Researcher: What surface does this 93-residue minibinder cover on its target, a terpene synthase N-terminal domain-containing protein from malvids?

Target: MLVIAANDPVEKINLINSLCRLGVSYHFQAEIEVQLNHIFESQRHFGDDNYYDLYTVSLLFRVLRQHGYKMSCRNFNKFKNSDGKFNEILKNDAKGMLSLYEATHLRLHKEDILEEALAFSKAQLIKSLAENSFPRLAKQISNTLEYP

Starting binder: SERNRRLRREILAALFVALRLDLAMFHGGDLSELKRAFRRALDRVGRYDPGSERRLAGLLERAIDTSDSDDPDEGVAAMDAALAEIERRLAAD

Folding the sequences together gives this model.
């Protein structure tokens, strides 16, 4: 199928997510499975060397876990500072914070970093609505908090 | 029928361009080539179903125009409506 033939894995994961969100992924199921397996295998071998931002790391984690791949949480460690807490500068990244919040709902039992990520992201998203910090994203944030 | 298969193919092509356009609007990318690609895809849909072409063109022109406005909710709603119309056409076949 040519519609998922993009060479950039970030573009591929974004398109796959869009197809799934719309409920039309069944039209492309075989190609999606091939592409996700390829992306997962490449992340297993080179995940620590990627410079993906918070939005992309979170989206990749969520889409692969939603499709049954056992994605490691270790790629989130690069967003923690030396005291082991998520870097406060990330709170300025509304798209990243929303993506991180969505990813935490795929956490497994005893994954402490995702419990911490949930608390960090949810608190900031609630605060952002109250302060109107991200007015262009406010409706999306509100919908995501209401229907996690 | 052959006509329905061709219409479905053109609807799928329009879906792919609409998804790329939606992603470019979300990430703040350049829309100019995607707008042209979308108009070409709608022209092909219009060959088989002019009603769908007119409706989708109106929805997506509104979404694109409001991406430059102070009302981001209108742009998001218009893009969502266009994607829903495309999904409805795919399901009808």
């Amino acid at each position: 199928m040519l519609v998922i033939a993009a060479n950039d894995p970030v573009e591929k994961i974004n398109l796959i997510n869009s197809l799934c969100r719309l409920g039309v992924s069944y039209h492309f199921q075989a190609e999606i499975e091939v592409q996700l397996n390829h992306i997962f295998e490449s992340q297993r071998h080179f995940g620590d060397d990627n410079y993906y931002d918070l939005y992309t790391v979170s989206l990749l984690f969520r889409v692969l876990r939603q499709h049954g791949y056992k994605m490691s949480c270790r790629n989130f460690n690069k967003f923690k500072n030396s005291d082991g807490k998520f870097n406060e500068i990330l709170k300025n990244d509304a798209k990243g914070m929303l993506s991180l919040y969505e990813a935490t709902h795929l956490r497994l039992h005893k994954e402490d970093i995702l419990e911490e990520a949930l608390a960090f992201s949810k608190a900031q998203l609630i605060k952002s609505l109250a302060e109107n910090s991200f007015p262009r994203l406010a409706k999306q944030i509100s919908n995501t908090l209401e229907y996690p | 029928s052959e006509r329905n298969r061709r219409l479905r193919r053109e609807i799928l092509a329009a879906l792919f361009v609409a998804l790329r356009l939606d992603l470019a609007m979300f990430h703040g990318g350049d829309l100019s080539e995607l707008k042209r690609a979308f108009r070409r895809a709608l022209d092909r849909v219009g060959r088989y179903d002019p009603g769908s072409e007119r409706r989708l063109a109106g929805l997506l022109e509104r979404a694109i125009d409001t991406s430059d406005s102070d009302d981001p909710d209108e742009g998001v709603a218009a893009m969502d409506a266009a994607l829903a119309e495309i999904e409805r056409r795919l399901a009808a076949d």

Modeller: A mostly helical patch. The binder's first helix lies across target L15, S18, L19 and F28 and reaches Y55 and K95, while its fourth touches target R136. All structures and binding effects here are computed rather than measured.

Researcher: Could you tell me whether D43R improves affinity?

Modeller: Yes, predicted affinity improves, and this mutant becomes the incumbent. Neither side chain at this helix 2 position makes lasting contact with the target, so contacts don't explain the gain.

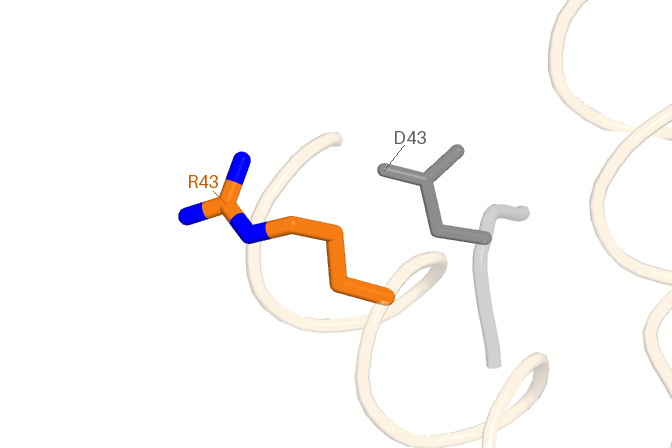
D43R, with the old side chain gray and the new orange; target residues, otherwise blue, are too distant to appear. Each close-up shows one of several predicted models, with close polar atoms joined by dashes; the text counts only contacts that most of the models share.

Researcher: So if I introduce L21I/L23N, does binding go down?

Modeller: Yes, predicted binding drops sharply. Binder L23 rested against target N14 and L15, while binder L21 had no stable contact. The mutant cannot be placed reliably, and neither substitution can be blamed alone.

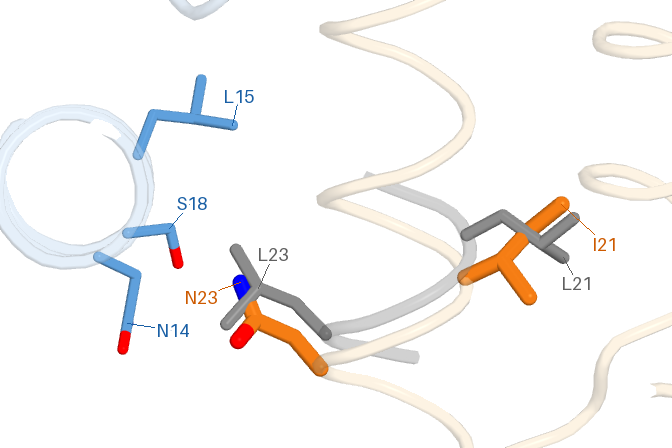
L21I/L23N, with target N14, L15 and S18.

Researcher: Compared with the incumbent, has F16Y/L90Q improved binding?

Modeller: No, modelled binding declines steeply, leaving no dependable pose. Binder F16 nestled among target M1, V3, L19 and F28, whereas binder L90 only grazed target H27. A hydroxyl may be unwelcome in that greasy cluster, though the pair obscures the cause.

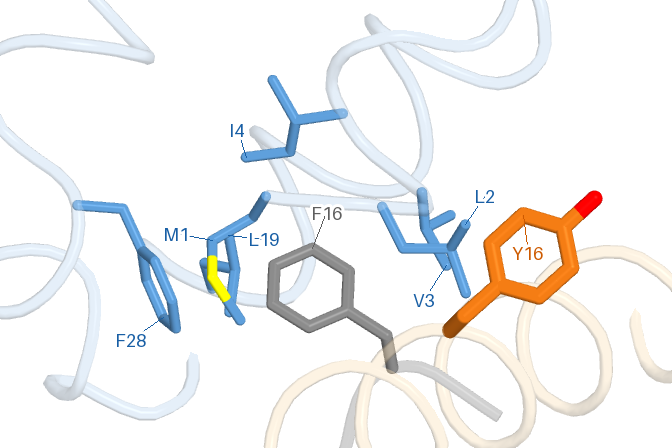
F16Y overlaid on the earlier pose, near target M1, V3, L19 and F28.

Researcher: Is binding preserved, improved or reduced following R20Y/D80W?

Modeller: Greatly reduced in the prediction, with the binder's placement uncertain. Tyrosine lacks the charge for binder R20's salt bridge to target E11. Binder D80 had no regular partner, but tryptophan's bulk could also contribute.

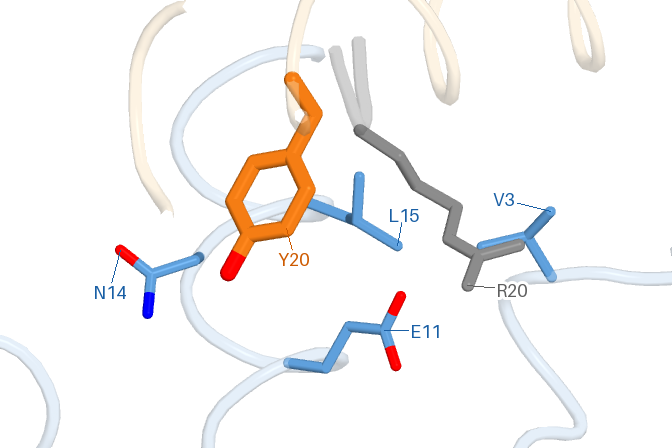
R20Y overlaid on the earlier pose, near target E11, N14 and L15.

Researcher: Suppose L15D/D73S were introduced. What would happen?

Modeller: Binding would probably weaken severely, and no credible complex is predicted. Binder L15 leaned on target F28, while binder D73 had no consistent contact. I suspect the cost of burying a carboxylate against that ring.

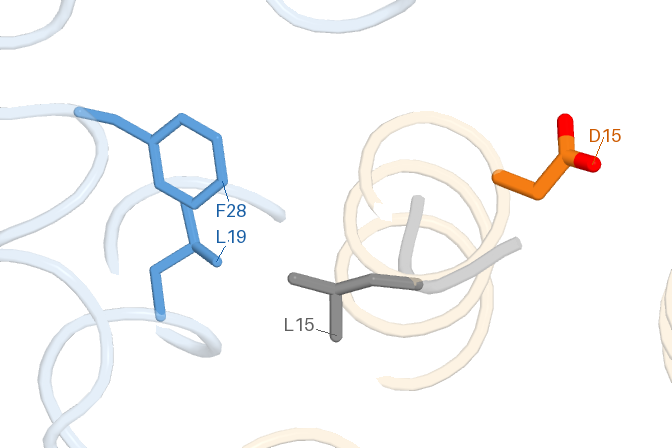
L15D overlaid on the earlier pose, beside target L19 and F28.

Researcher: Give me a call on F26Q: keep, cut or indifferent?

Modeller: Cut; predicted binding worsens. Binder F26 lay against target Y55 and K95, with a backbone hydrogen bond to the latter. Glutamine merely brushes that lysine, and a new contact between binder L12 and target H27 apparently cannot compensate.

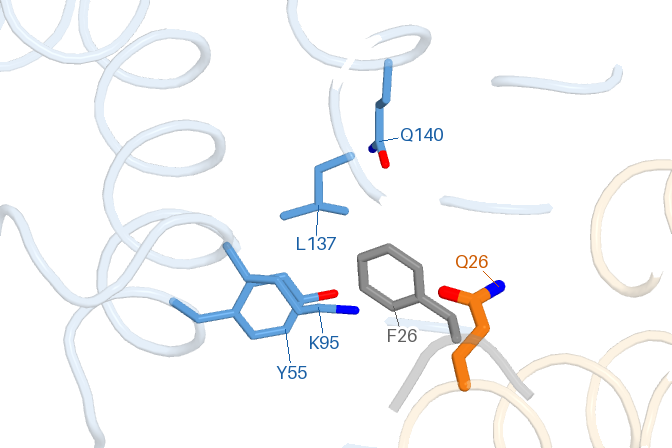
F26Q, with target Y55, K95, L137 and Q140.

Researcher: Could you tell me whether H27D/D68P improves affinity?

Modeller: No, computed affinity drops heavily, with no trustworthy pose. Binder H27 sat against target Y55, packing that a short, charged aspartate may not replace. Binder D68 had no lasting contact, but proline could distort its loop.

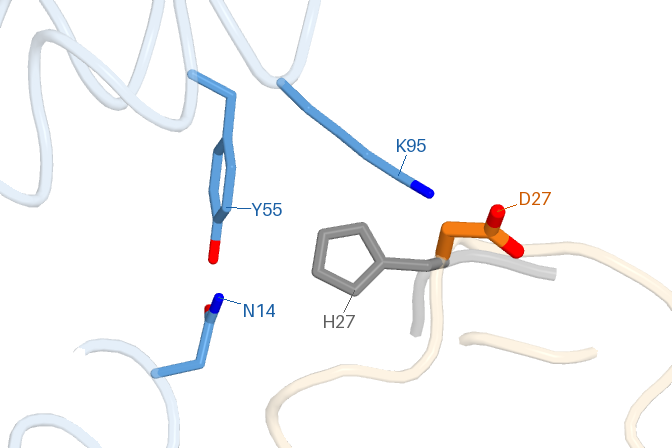
H27D overlaid on the earlier pose, near target N14, Y55 and K95.

Researcher: If I introduce L23R, does binding go down?

Modeller: Yes, predicted binding plunges, and the pose becomes unreliable. Long, charged arginine probably fits poorly where leucine met target N14 and L15.

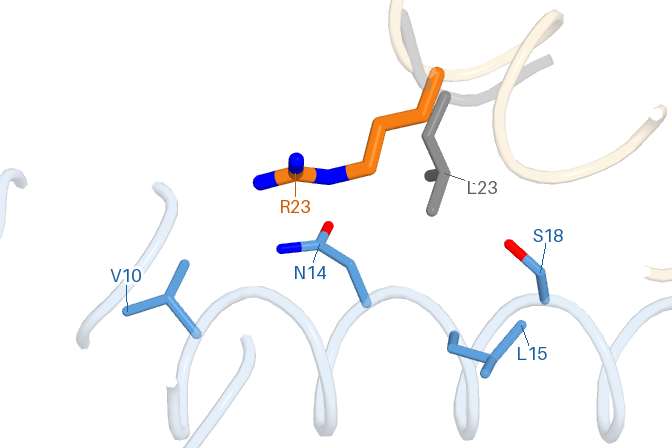
L23R, with target V10, N14, L15 and S18.

Researcher: Against the incumbent, has F26L improved binding?

Modeller: No, modelled binding declines greatly, without a convincing pose. Leucine is still hydrophobic, so the site at target Y55 and K95 seems to need phenylalanine's size or flat ring.

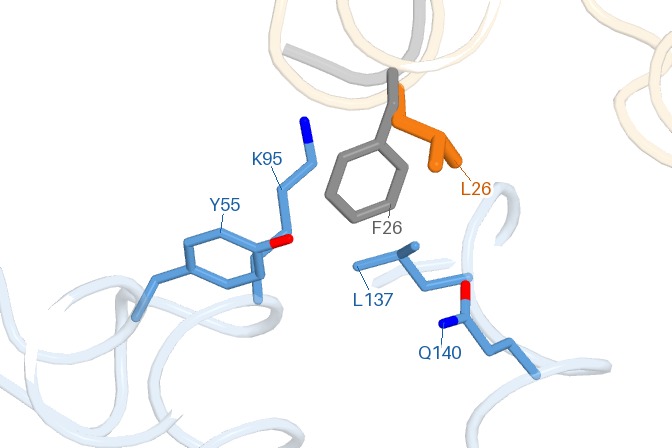
F26L overlaid on the earlier pose, near target Y55 and K95.

Researcher: Is binding preserved, improved or reduced following L12Y/L23Q?

Modeller: Much reduced, by prediction. Binder L12 touched target F28, and binder L23 touched target N14 and L15. Both replacements are larger and more polar, but with no settled pose I cannot separate their effects.

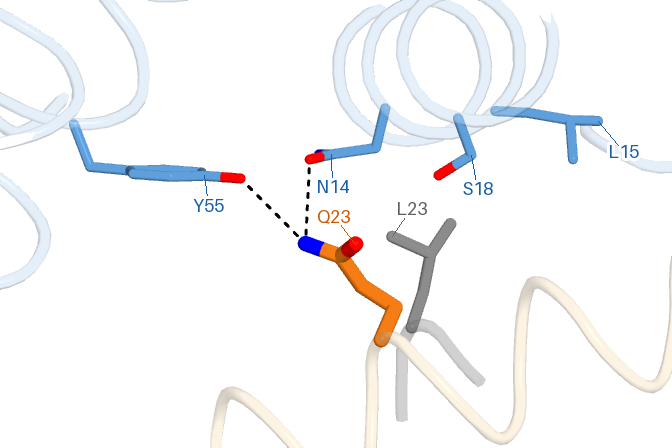
L23Q, with target N14, L15, S18 and Y55.

Researcher: Suppose F16I/L23N were introduced. What then?

Modeller: Predicted binding improves greatly, making this the incumbent. Binder I16 keeps target L19 and F28, trading target M1 and V3 for L15. Binder N23 only skims target N14, L15 and S18. Meanwhile, binder L12 gains target H27, binder L19 gains target L22, and binder H27 hydrogen-bonds to target N14.

Smaller side chains may let the helix settle better. L23N also appeared in the poorly performing L21I/L23N, so the accompanying substitution matters, and asparagine itself may be merely tolerated.

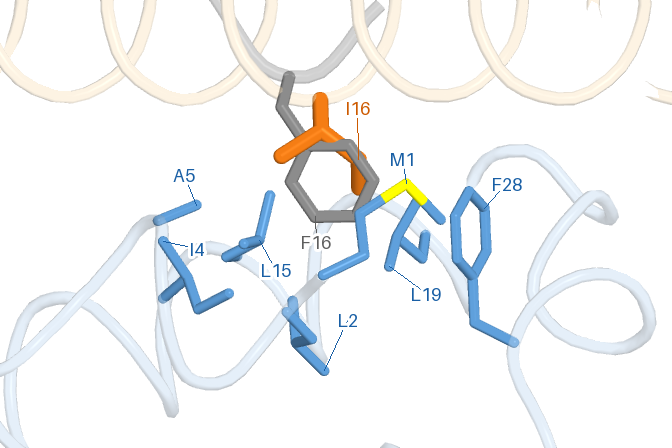
F16I, with target residues including M1, L15, L19 and F28.

Researcher: Your call on D73N/L90Y: keep, cut or indifferent?

Modeller: Cut; computed binding is far worse. Binder Y90 adds a hydrogen bond to its packing with target H27, and binder N23 closes on target N14. However, binder positions 72 and 73 lose touch with target K139, and binder M79 and L83 leave target L22. Those helix 4 losses plausibly outweigh the gains.

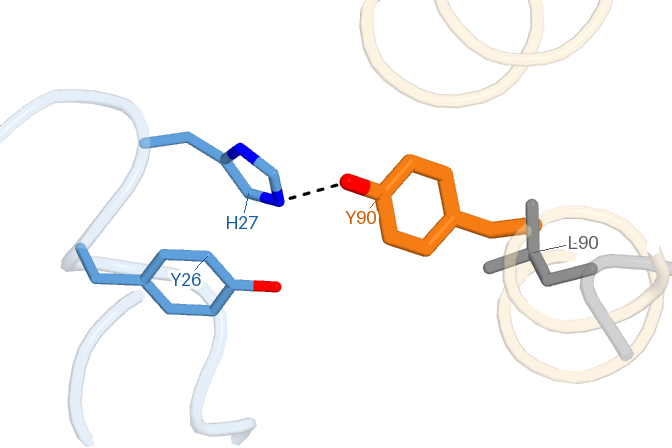
L90Y near target Y26 and H27, with the old binder overlaid on the new pose.

Researcher: Could you tell me whether L19A/P72F improves affinity?

Modeller: Yes, predicted affinity improves, and both substitutions join the incumbent. Binder L19 touched target L15, L19 and L22; alanine keeps target L19 and makes a backbone hydrogen bond to target S18. Binder position 72 moves from target K139 to L22.

The pose shifts: binder L15 meets target V24, and binder D22 hydrogen-bonds to target S18, while binder I16 leaves target L15 and binder M79 and L83 leave target L22. Alanine may make room while phenylalanine covers that leucine, but neither is tested alone.

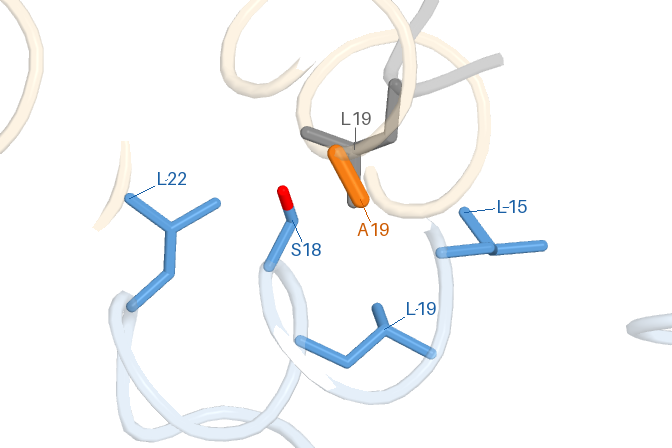
L19A, with target L15, S18, L19 and L22.

Researcher: So if I introduce L83M, does binding go down?

Modeller: Yes, it drops in the prediction. Both side chains contact target H27, and binder L15 even gains target F28, so contacts leave the decline unexplained.

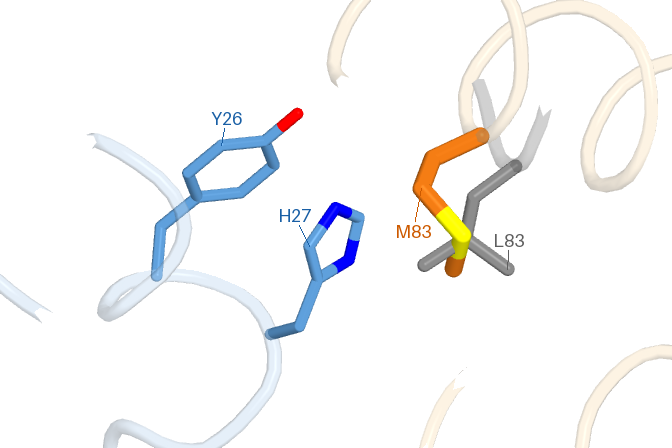
L83M, beside target Y26 and H27.

Researcher: Compared with the incumbent, has F26Y/L83F improved binding?

Modeller: No, modelled binding declines. The tyrosine keeps target Y55, K95 and Q140 and adds a backbone hydrogen bond to that lysine, but loses target L137. Binder F83 retains target H27. Binder L12 and L15 gain target L2 and F28 respectively, while binder R20 loses target L15. Either larger side chain might disturb the fit.

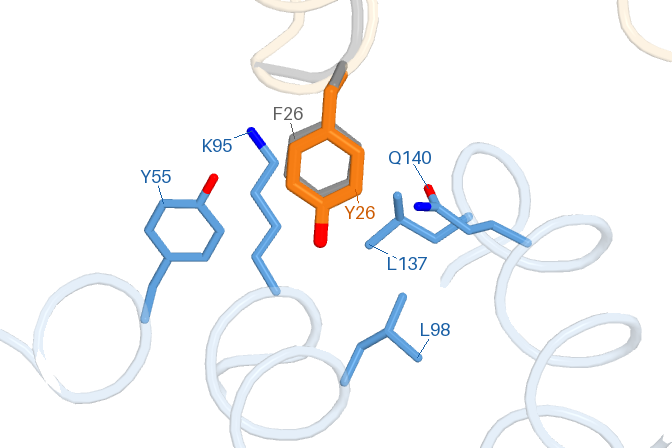
F26Y, with target Y55, K95, L137 and Q140.

Researcher: Is binding preserved, improved or reduced following R20E/L83V?

Modeller: Strongly reduced, as computed. Binder E20 scarcely reaches target L15, where arginine packed, and binder position 83 swaps target H27 for L22. In the shifted pose, binder F72 leaves target L22, and binder D70 and D73 lose salt bridges to target K139 and R21. New contacts, including a bridge from binder D80 to target R21, seem insufficient.

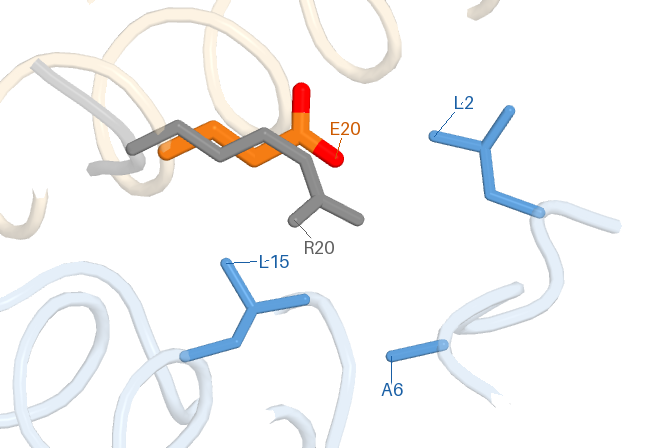
R20E, with target L2, A6 and L15.

Researcher: Suppose D22Y/L83A were introduced. What would happen?

Modeller: Binding would be expected to weaken greatly. Tyrosine lies against target S18, R21 and L22 but forfeits aspartate's hydrogen bond and salt bridge. Alanine gives up target H27, only grazing target L22 and V24. Binder M25 gains a backbone hydrogen bond to target R136, yet binder A19, H27 and D70 lose their polar links to target S18, N14 and K139. That eroded network is a plausible cause.

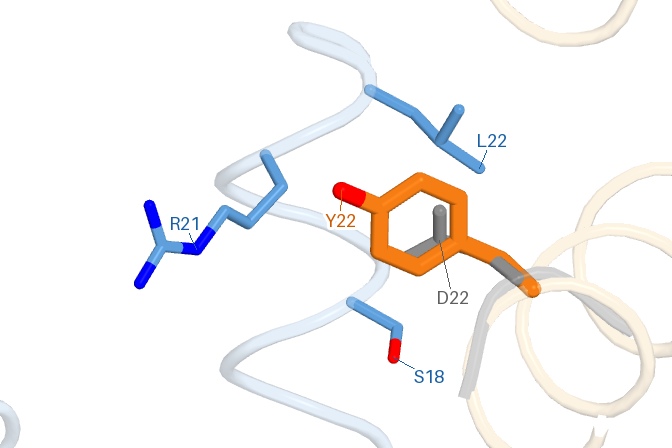
D22Y, with target S18, R21 and L22.

Researcher: Which design comes out best, and what does this target want?

Modeller: The one carrying F16I/L19A/L23N/D43R/P72F, predicted to bind far better than the start, with a confidently modelled interface.

Final binder: SERNRRLRREILAALIVAARLDNAMFHGGDLSELKRAFRRALRRVGRYDPGSERRLAGLLERAIDTSDSDDFDEGVAAMDAALAEIERRLAAD

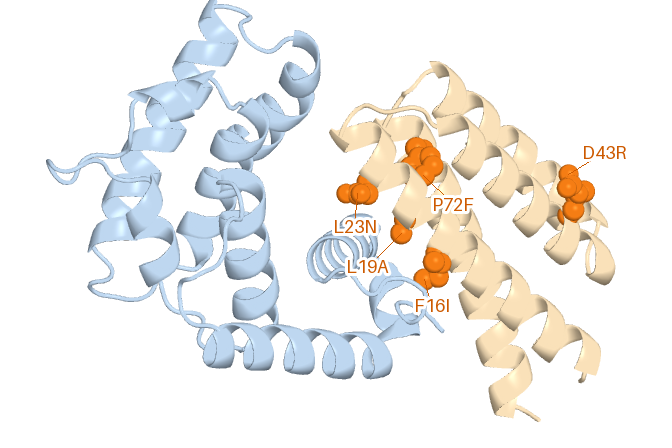
The final complex, with the target pale blue, the binder pale orange and the changed side chains as orange spheres.

Modeller: The predictions favor a nonpolar face on helix 1, with binder L12, L15, I16 and A19 covering target L19, V24 and F28. Compact residues at binder positions 16, 19 and 23 do well, though only paired substitutions support this. Binder F26, against target Y55, K95, L137 and Q140, is the clearest preference, and binder F72 and L83 cover target L22 and H27.

Around these, the predictions favor polar partners: binder D22 for target S18 and R21, binder H27 for target N14, binder D70 and D73 for target K139 and R21, and binder D80 for target Y26 and H27. In the binder, they argue against arginine at 23, glutamine or leucine at 26 and methionine at 83, and, less conclusively, against introducing acids at 15, 20 or 27 or removing those that face the target.